# Mutants of a minibinder against an AttH domain-containing protein

Target, an AttH domain-containing protein from Actinomycetes: MVDGRRHDVSGQSWLDHQWGDWDWSQAGKWTWMALQLSNGDKINLWDSFESSGQQRHATVLHADGTQEVMDVEPLAPDTAGWWTSPYSNKRYGTKWKVRIPQLDAELNVSADATEQEVQAQGGIYEGASTVSGRLGGKTVSGNAFVEQLGDWR

Starting binder: QPRREFDIWRLLYEADDGSFSIVVVRDRDDDTLDILIVVNDDEGARVMRFNGVTEFPSDAEIRRLVGDDAAFEAVRQQLEFLEELVRQ

Here is the predicted structure of the unmutated complex.
Amino acid sequence: MVDGRRHDVSGQSWLDHQWGDWDWSQAGKWTWMALQLSNGDKINLWDSFESSGQQRHATVLHADGTQEVMDVEPLAPDTAGWWTSPYSNKRYGTKWKVRIPQLDAELNVSADATEQEVQAQGGIYEGASTVSGRLGGKTVSGNAFVEQLGDWR
Amino acid sequence: QPRREFDIWRLLYEADDGSFSIVVVRDRDDDTLDILIVVNDDEGARVMRFNGVTEFPSDAEIRRLVGDDAAFEAVRQQLEFLEELVRQ
Repeated sequence: MVDGRRHDVSGQSWLDHQWGDWDWSQAGKWTWMALQLSNGDKINLWDSFESSGQQRHATVLHADGTQEVMDVEPLAPDTAGWWTSPYSNKRYGTKWKVRIPQLDAELNVSADATEQEVQAQGGIYEGASTVSGRLGGKTVSGNAFVEQLGDWR
Repeated sequence: QPRREFDIWRLLYEADDGSFSIVVVRDRDDDTLDILIVVNDDEGARVMRFNGVTEFPSDAEIRRLVGDDAAFEAVRQQLEFLEELVRQ
């Protein structure tokens, strides 16, 4: 039951496991997002950089259970949406424009608070965020988590 | 060594009305947790961080962030749920 701020358990959860081999030099950076949109689409997207190059894609799970992998345009946080952690000295984006041409999607993602850093790996941003925008010619809204590794100066 | 392996679990929760969120990051390299709790109200966002811990925050620690009884109970219940997931 959803009745505003009085419901104790109404919300969205994600469980994600990430492992592998990674370039922890200054060139090694990523932005990962998990979006849950009002139209029922769930989108995991990835924009990563290493000394060897860049990888970027979105995995879309539609409400009917079909899945697709598609391109996402480079993420472009605006200059008014930055936060530099006094703990790690890393600079993180806090606002992003997300474009997924195959979905005709243009989404604005904004961190709900600025200081959303955890200590793991010398600082990782784990920003609970809000989504607004358009998808397929229709207005959509949603919630997101945005994870950022690296110093984004 | 700039290139090395890592193994991270993320458990993330966000209340539908935007009143709070909880992040639990488990770095399997040292088997510790980082826990980030954000509570939003009409005065803004309040952030509490528990880094490198082996246990979830106590009721007393949660109460310091969340004064309203209903909001405290909502955060506490969700923390218990996430703790159960981590233990699996």

All structures and binding effects described here are computed predictions rather than measurements.

## 1. Y13→F

Binder Y13, in the first strand, rests against target G11 and Q12. The mutant ranks higher than the starting design and becomes the incumbent, the design on which later mutations are made. F13 stays against G11, while binder R10 and L12 reach target F145 and N143, respectively. The hydroxyl has no evident partner, so removing it may spare the cost of shielding a polar group from water.

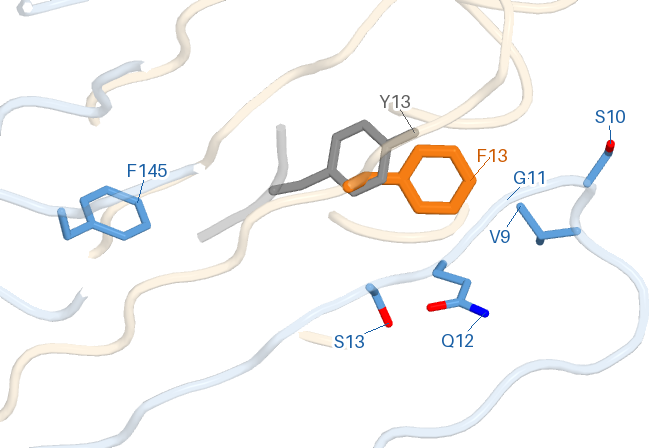
Y13→F beside target G11, Q12 and S13, with the old side chain gray, the new one orange and target residues blue. Only one of the repeated predictions is pictured each time, with dashes for its possible hydrogen bonds; the description keeps to bonds found in a majority of the models.

## 2. I8→Q, Q78→H

Binder I8, in the first strand, forms a backbone hydrogen bond with target Q18; Q78, in the second helix, grazes target S13. The pair is expected to reduce affinity greatly. The binder shifts, Q8 loses the backbone bond, and H78 has no stable target contact. Disturbed strand pairing is a plausible cause, though neither mutation is tested alone.

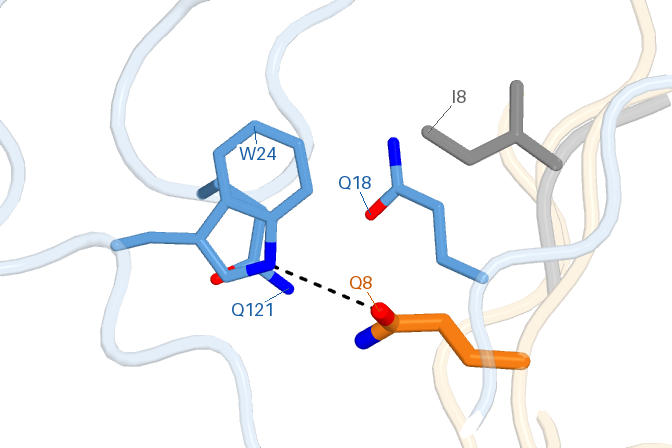
I8→Q near target Q18, W24 and Q121, with the old binder overlaid on the new pose.

## 3. E14→Q

Binder E14 pairs its backbone with target Q12 and hydrogen-bonds to N143. Predicted affinity is essentially unchanged, and E14 stays. Q14 keeps the backbone pairing, bonds to the backbone of target A144 and touches F145. One polar contact apparently substitutes for another, with little need for the negative charge.

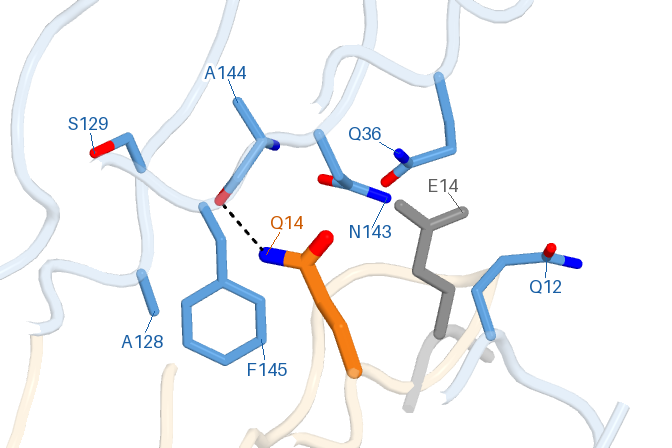
E14→Q near target Q12, N143, A144 and F145, with the old binder overlaid on the new pose.

## 4. V23→A

Binder V23, in the second strand, lies against target E126 and F145. Shortening it ranks lower, so valine is retained. A23 still touches E126 but no longer reaches F145, suggesting that nonpolar contact with this aromatic ring is useful.

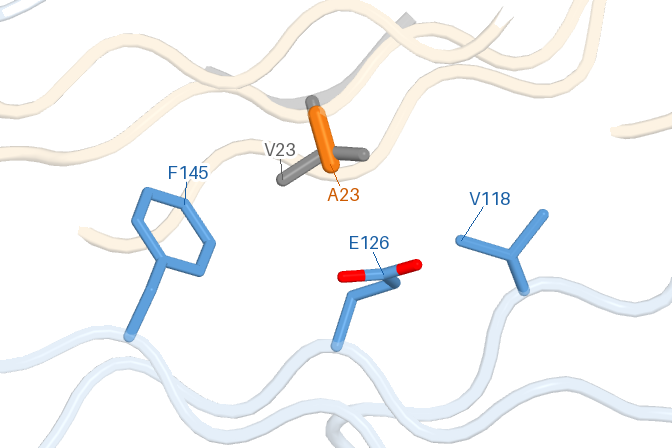
V23→A beside target V118, E126 and F145.

## 5. I8→S, N40→R, L82→Y, E84→Y

Binder I8 pairs with target Q18, and N40, in the third strand, skims target D112 and T130. In the second helix, L82 grazes target L15 and E84 has no steady contact. This mutant ranks far below the incumbent. Yet S8 keeps the backbone bond, R40 forms a salt bridge with target D112, Y82 bonds to target S13 and Y84 touches target V2. These contacts do not explain the decline, although binder R3 does lose its salt bridge to target D21.

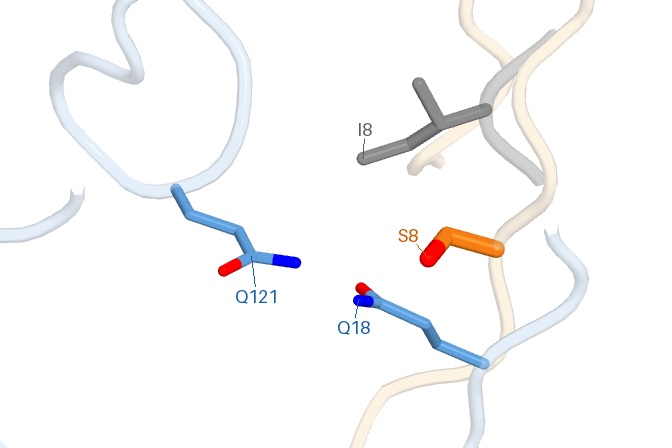
I8→S near target Q18 and Q121, with the old binder overlaid on the new pose.

## 6. F81→Y

Binder F81, in the second helix, sits against target L15. The mutant ranks level with the incumbent and is not adopted. Y81 makes the same contact, so the ring probably does the work and the hydroxyl is merely tolerated.

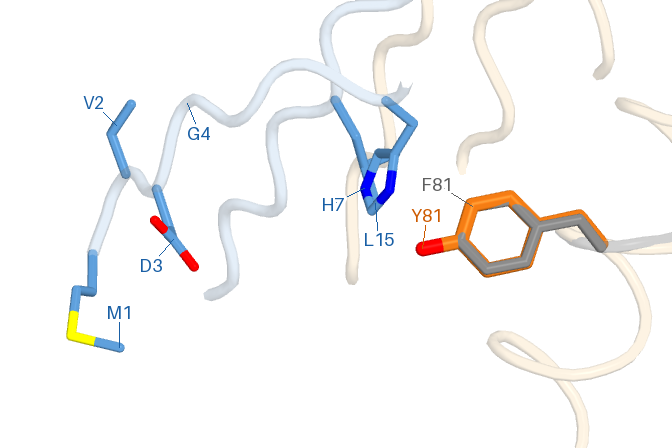
F81→Y near target D3, H7 and L15.

## 7. F6→I, D34→N

Binder F6, in the first strand, lies along target G20, D21 and W22. Binder D34, in the third strand, touches target V118 and bonds to the backbone of A120. Together the mutations are expected to enhance affinity, and both are carried forward. I6 nestles against target W22 and Q121, while N34 touches A120 without the hydrogen bond. Isoleucine favors strands and asparagine removes a negative charge facing an acidic target; either could help.

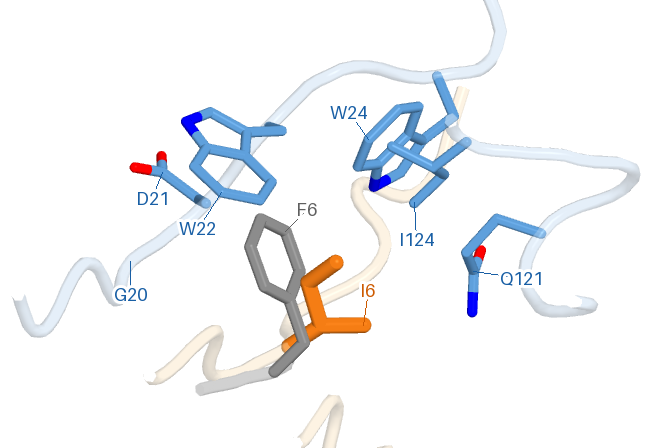
F6→I among target G20, W22, W24 and Q121.

## 8. E5→N, A15→G

In the binder's first strand, E5 touches target D21 and A15 brushes target S10 and G11. The ranking scarcely moves, and the incumbent stands. N5 only skims target G20 and D21, and G15 remains marginal. Neither original side chain seems to contribute much, unless their effects cancel.

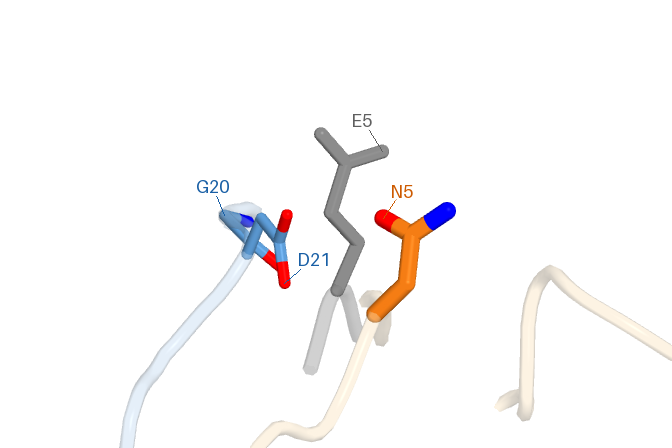
E5→N beside target G20 and D21.

## 9. F13→Y, V47→N, D69→Y, F81→I

Binder F13 contacts target V9, G11 and S13; V47, in the fourth strand, meets target E115. In the second helix, F81 rests on target L15 and D69 has no stable partner. A large reduction in affinity is predicted, and the set is discarded. Y13 trades V9 for Q12, N47 nearly loses E115, and neither Y69 nor I81 holds the target. Tyrosine 13 already ranks below phenylalanine in mutant 1, and lost nonpolar contacts may add to that cost.

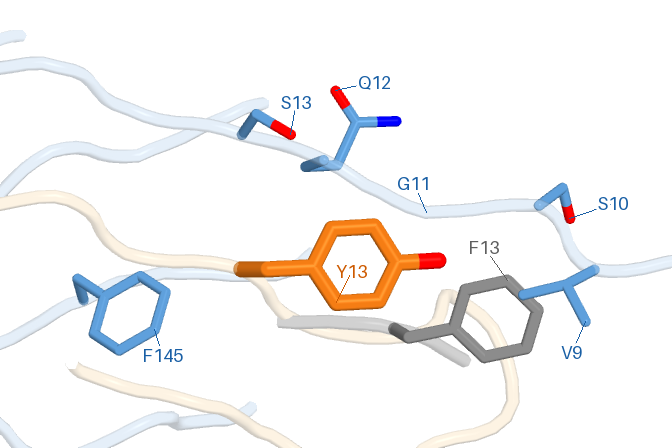
F13→Y near target V9, G11, Q12 and S13, with the old binder overlaid on the new pose.

## 10. L11→A, F13→D, V23→D, N40→H

Binder L11, in the first strand, contacts target L15. Binder F13 covers target V9, G11 and S13, V23 meets target V118, E126 and F145, and N40 grazes target D112. The combination ranks much lower and is dropped. A11 makes only glancing contacts, D13 retains just S13, and H40 leans on D112. D23 loses V118 and F145 and brings a negative charge close to E126. Repulsion and lost hydrophobic packing probably both contribute.

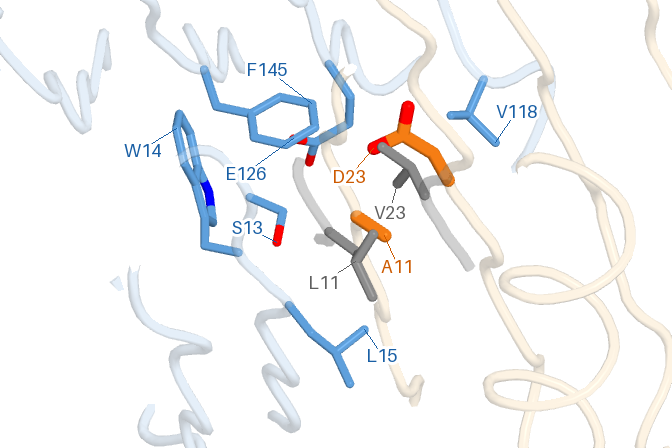
V23→D and L11→A near target L15, V118, E126 and F145.

## 11. R28→Y

Binder R28, in a loop, lies against target W19. No appreciable change in affinity is expected, so R28 remains. Y28 only brushes target H17, and the strand pairing slips: binder R4 bonds to the backbone of target G20 instead of W22. The alternative register may compensate for the lost contacts.

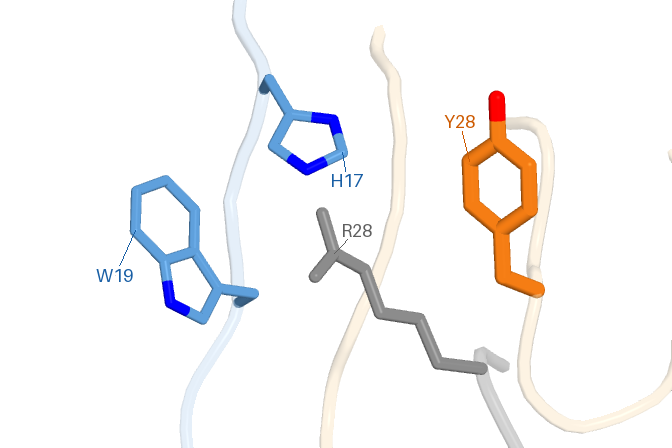
R28→Y near target H17 and W19.

## 12. R3→H, L12→R, V38→T, A45→P

Binder R3, in the N-terminal loop, forms a salt bridge with target D21. L12, in the first strand, pairs with target W14 and touches N143. V38 and A45, in the third and fourth strands, meet target Q116 and A113, respectively. The mutant ranks higher and becomes the incumbent.

R12 keeps the backbone pairing, lies against target W14 and F145, forms a salt bridge with D112, and bonds to T130, N143 and the S129 backbone. H3 hydrogen-bonds to D21, T38 adds a bond to Q116, and P45 stays on A113. Better polar complementarity is a plausible reason, but no single mutation can be credited.

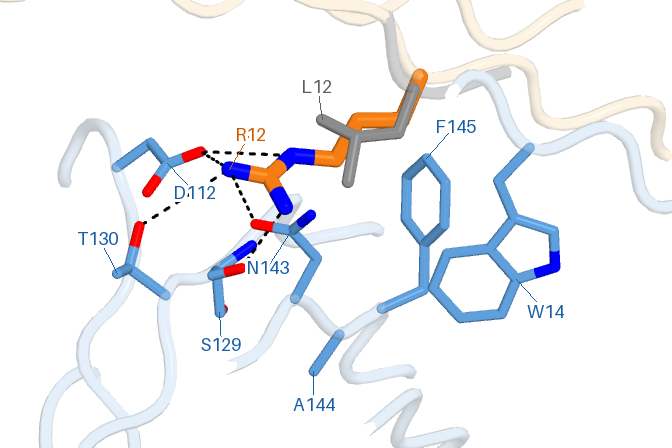
L12→R among target W14, D112, S129, T130, N143 and F145.

## 13. I8→L, R12→N, E73→I, L85→I

Binder I8 pairs with target Q18, and R12 holds its polar network around target D112. In the second helix, E73 and L85 touch target H7 and L15, respectively. The mutant ranks about even with the incumbent, which is kept. L8 contacts target E126 in place of Q18, N12 retains only F145, and both new isoleucines lack steady target contacts. The contacts do not explain the tie, which cautions against attributing the previous gain to R12 alone.

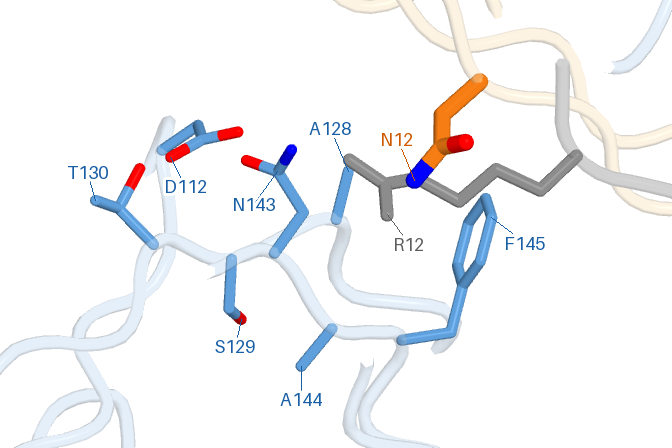
R12→N near target D112, T130, N143 and F145, with no other mutation shown as the focus.

## 14. R4→Y, I6→Q, D7→A, R49→N

In the binder's first strand, R4 and I6 pair with the backbones of target W22 and G20, I6 packs against W22, W24 and Q121, and D7 bonds to H17. Binder R49, in the fourth strand, bonds to the backbones of target E115 and E117. These mutations are expected to reduce affinity sharply and are not kept. The binder moves; Y4 preserves the W22 pairing, but Q6, A7 and N49 make only fleeting contacts. Losing several anchors together probably accounts for the drop.

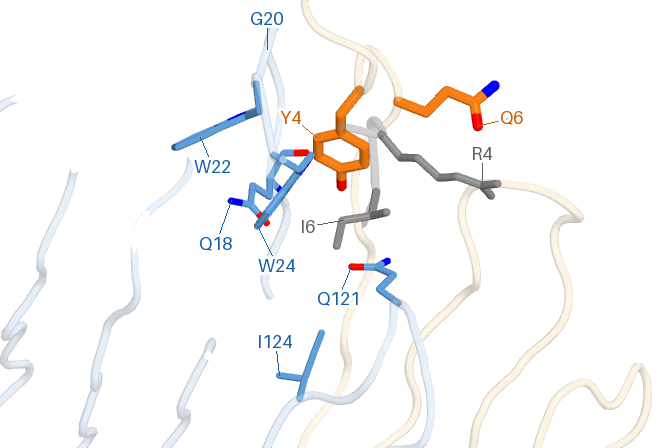
R4→Y and I6→Q near target Q18, G20, W22, W24 and Q121.

## 15. R4→N, S21→Y, N51→L, L82→N

Binder R4 pairs with target W22, and S21, in the second strand, touches target F145. Binder N51, in the fourth strand, bonds to target Q119, while L82 grazes target L15. The mutant ranks far lower, leaving the incumbent in place. Y21 spreads over target E126 through A128, L51 touches Q119 without a hydrogen bond, and N82 has no steady contact. N4 touches target W24 but loses the W22 pairing, and binder I6 loses its bond to target G20, suggesting that this end of the strand frays.

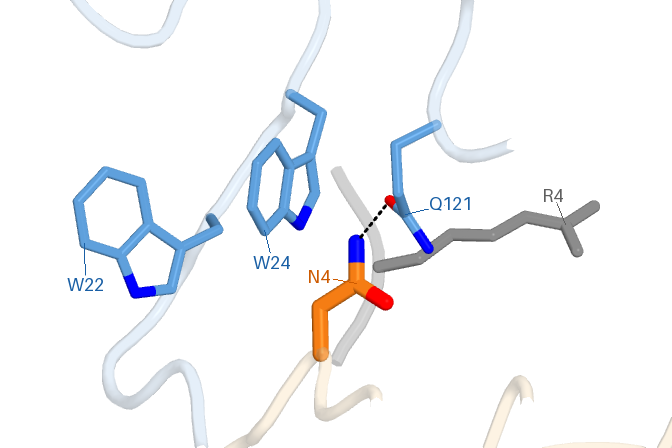
R4→N near target W22, W24 and Q121.

## Final design and target preferences

Mutant 12 is the best overall and ranks far above the start, with a confidently predicted interface. It carries R3→H, F6→I, L12→R, Y13→F, D34→N, V38→T and A45→P.

Final binder: QPHREIDIWRLRFEADDGSFSIVVVRDRDDDTLNILITVNDDEGPRVMRFNGVTEFPSDAEIRRLVGDDAAFEAVRQQLEFLEELVRQ

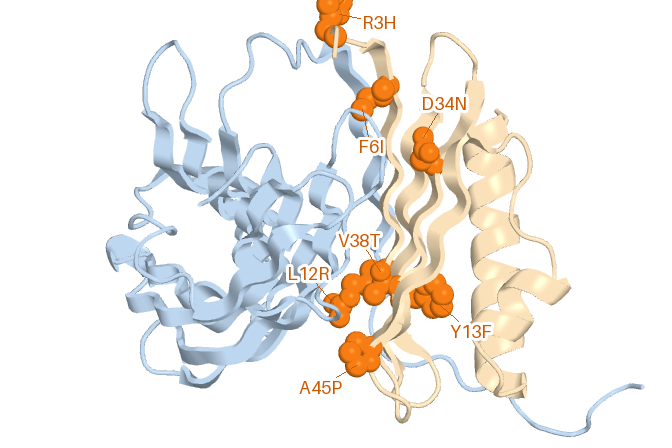
The final complex, with the target pale blue, the binder pale orange and side chains that differ from the start as orange spheres.

The predictions favor a binder strand whose positions 4, 6, 8, 10 and 12 pair with the backbones of target W22, G20, Q18, D16 and W14. Binder R10, never mutated, complements target D16, E126 and E147. Arginine 12 suits target D112, though it may be dispensable.

Hydrophobic side chains are favored at binder position 6, against target W22 and W24, and at position 23, against F145. Phenylalanine is preferred to tyrosine at binder position 13, whereas either ring serves at 81, beside target L15. Binder T38, R49 and N51 supply hydrogen bonds along target E115 to Q119.

The predictions argue against shrinking binder V23. Less certainly, because the evidence comes from combined mutations, they disfavor an acid beside target E126, polar replacements at binder positions 6 and 8, and replacement of binder R4. Extra contacts alone do not ensure a higher rank.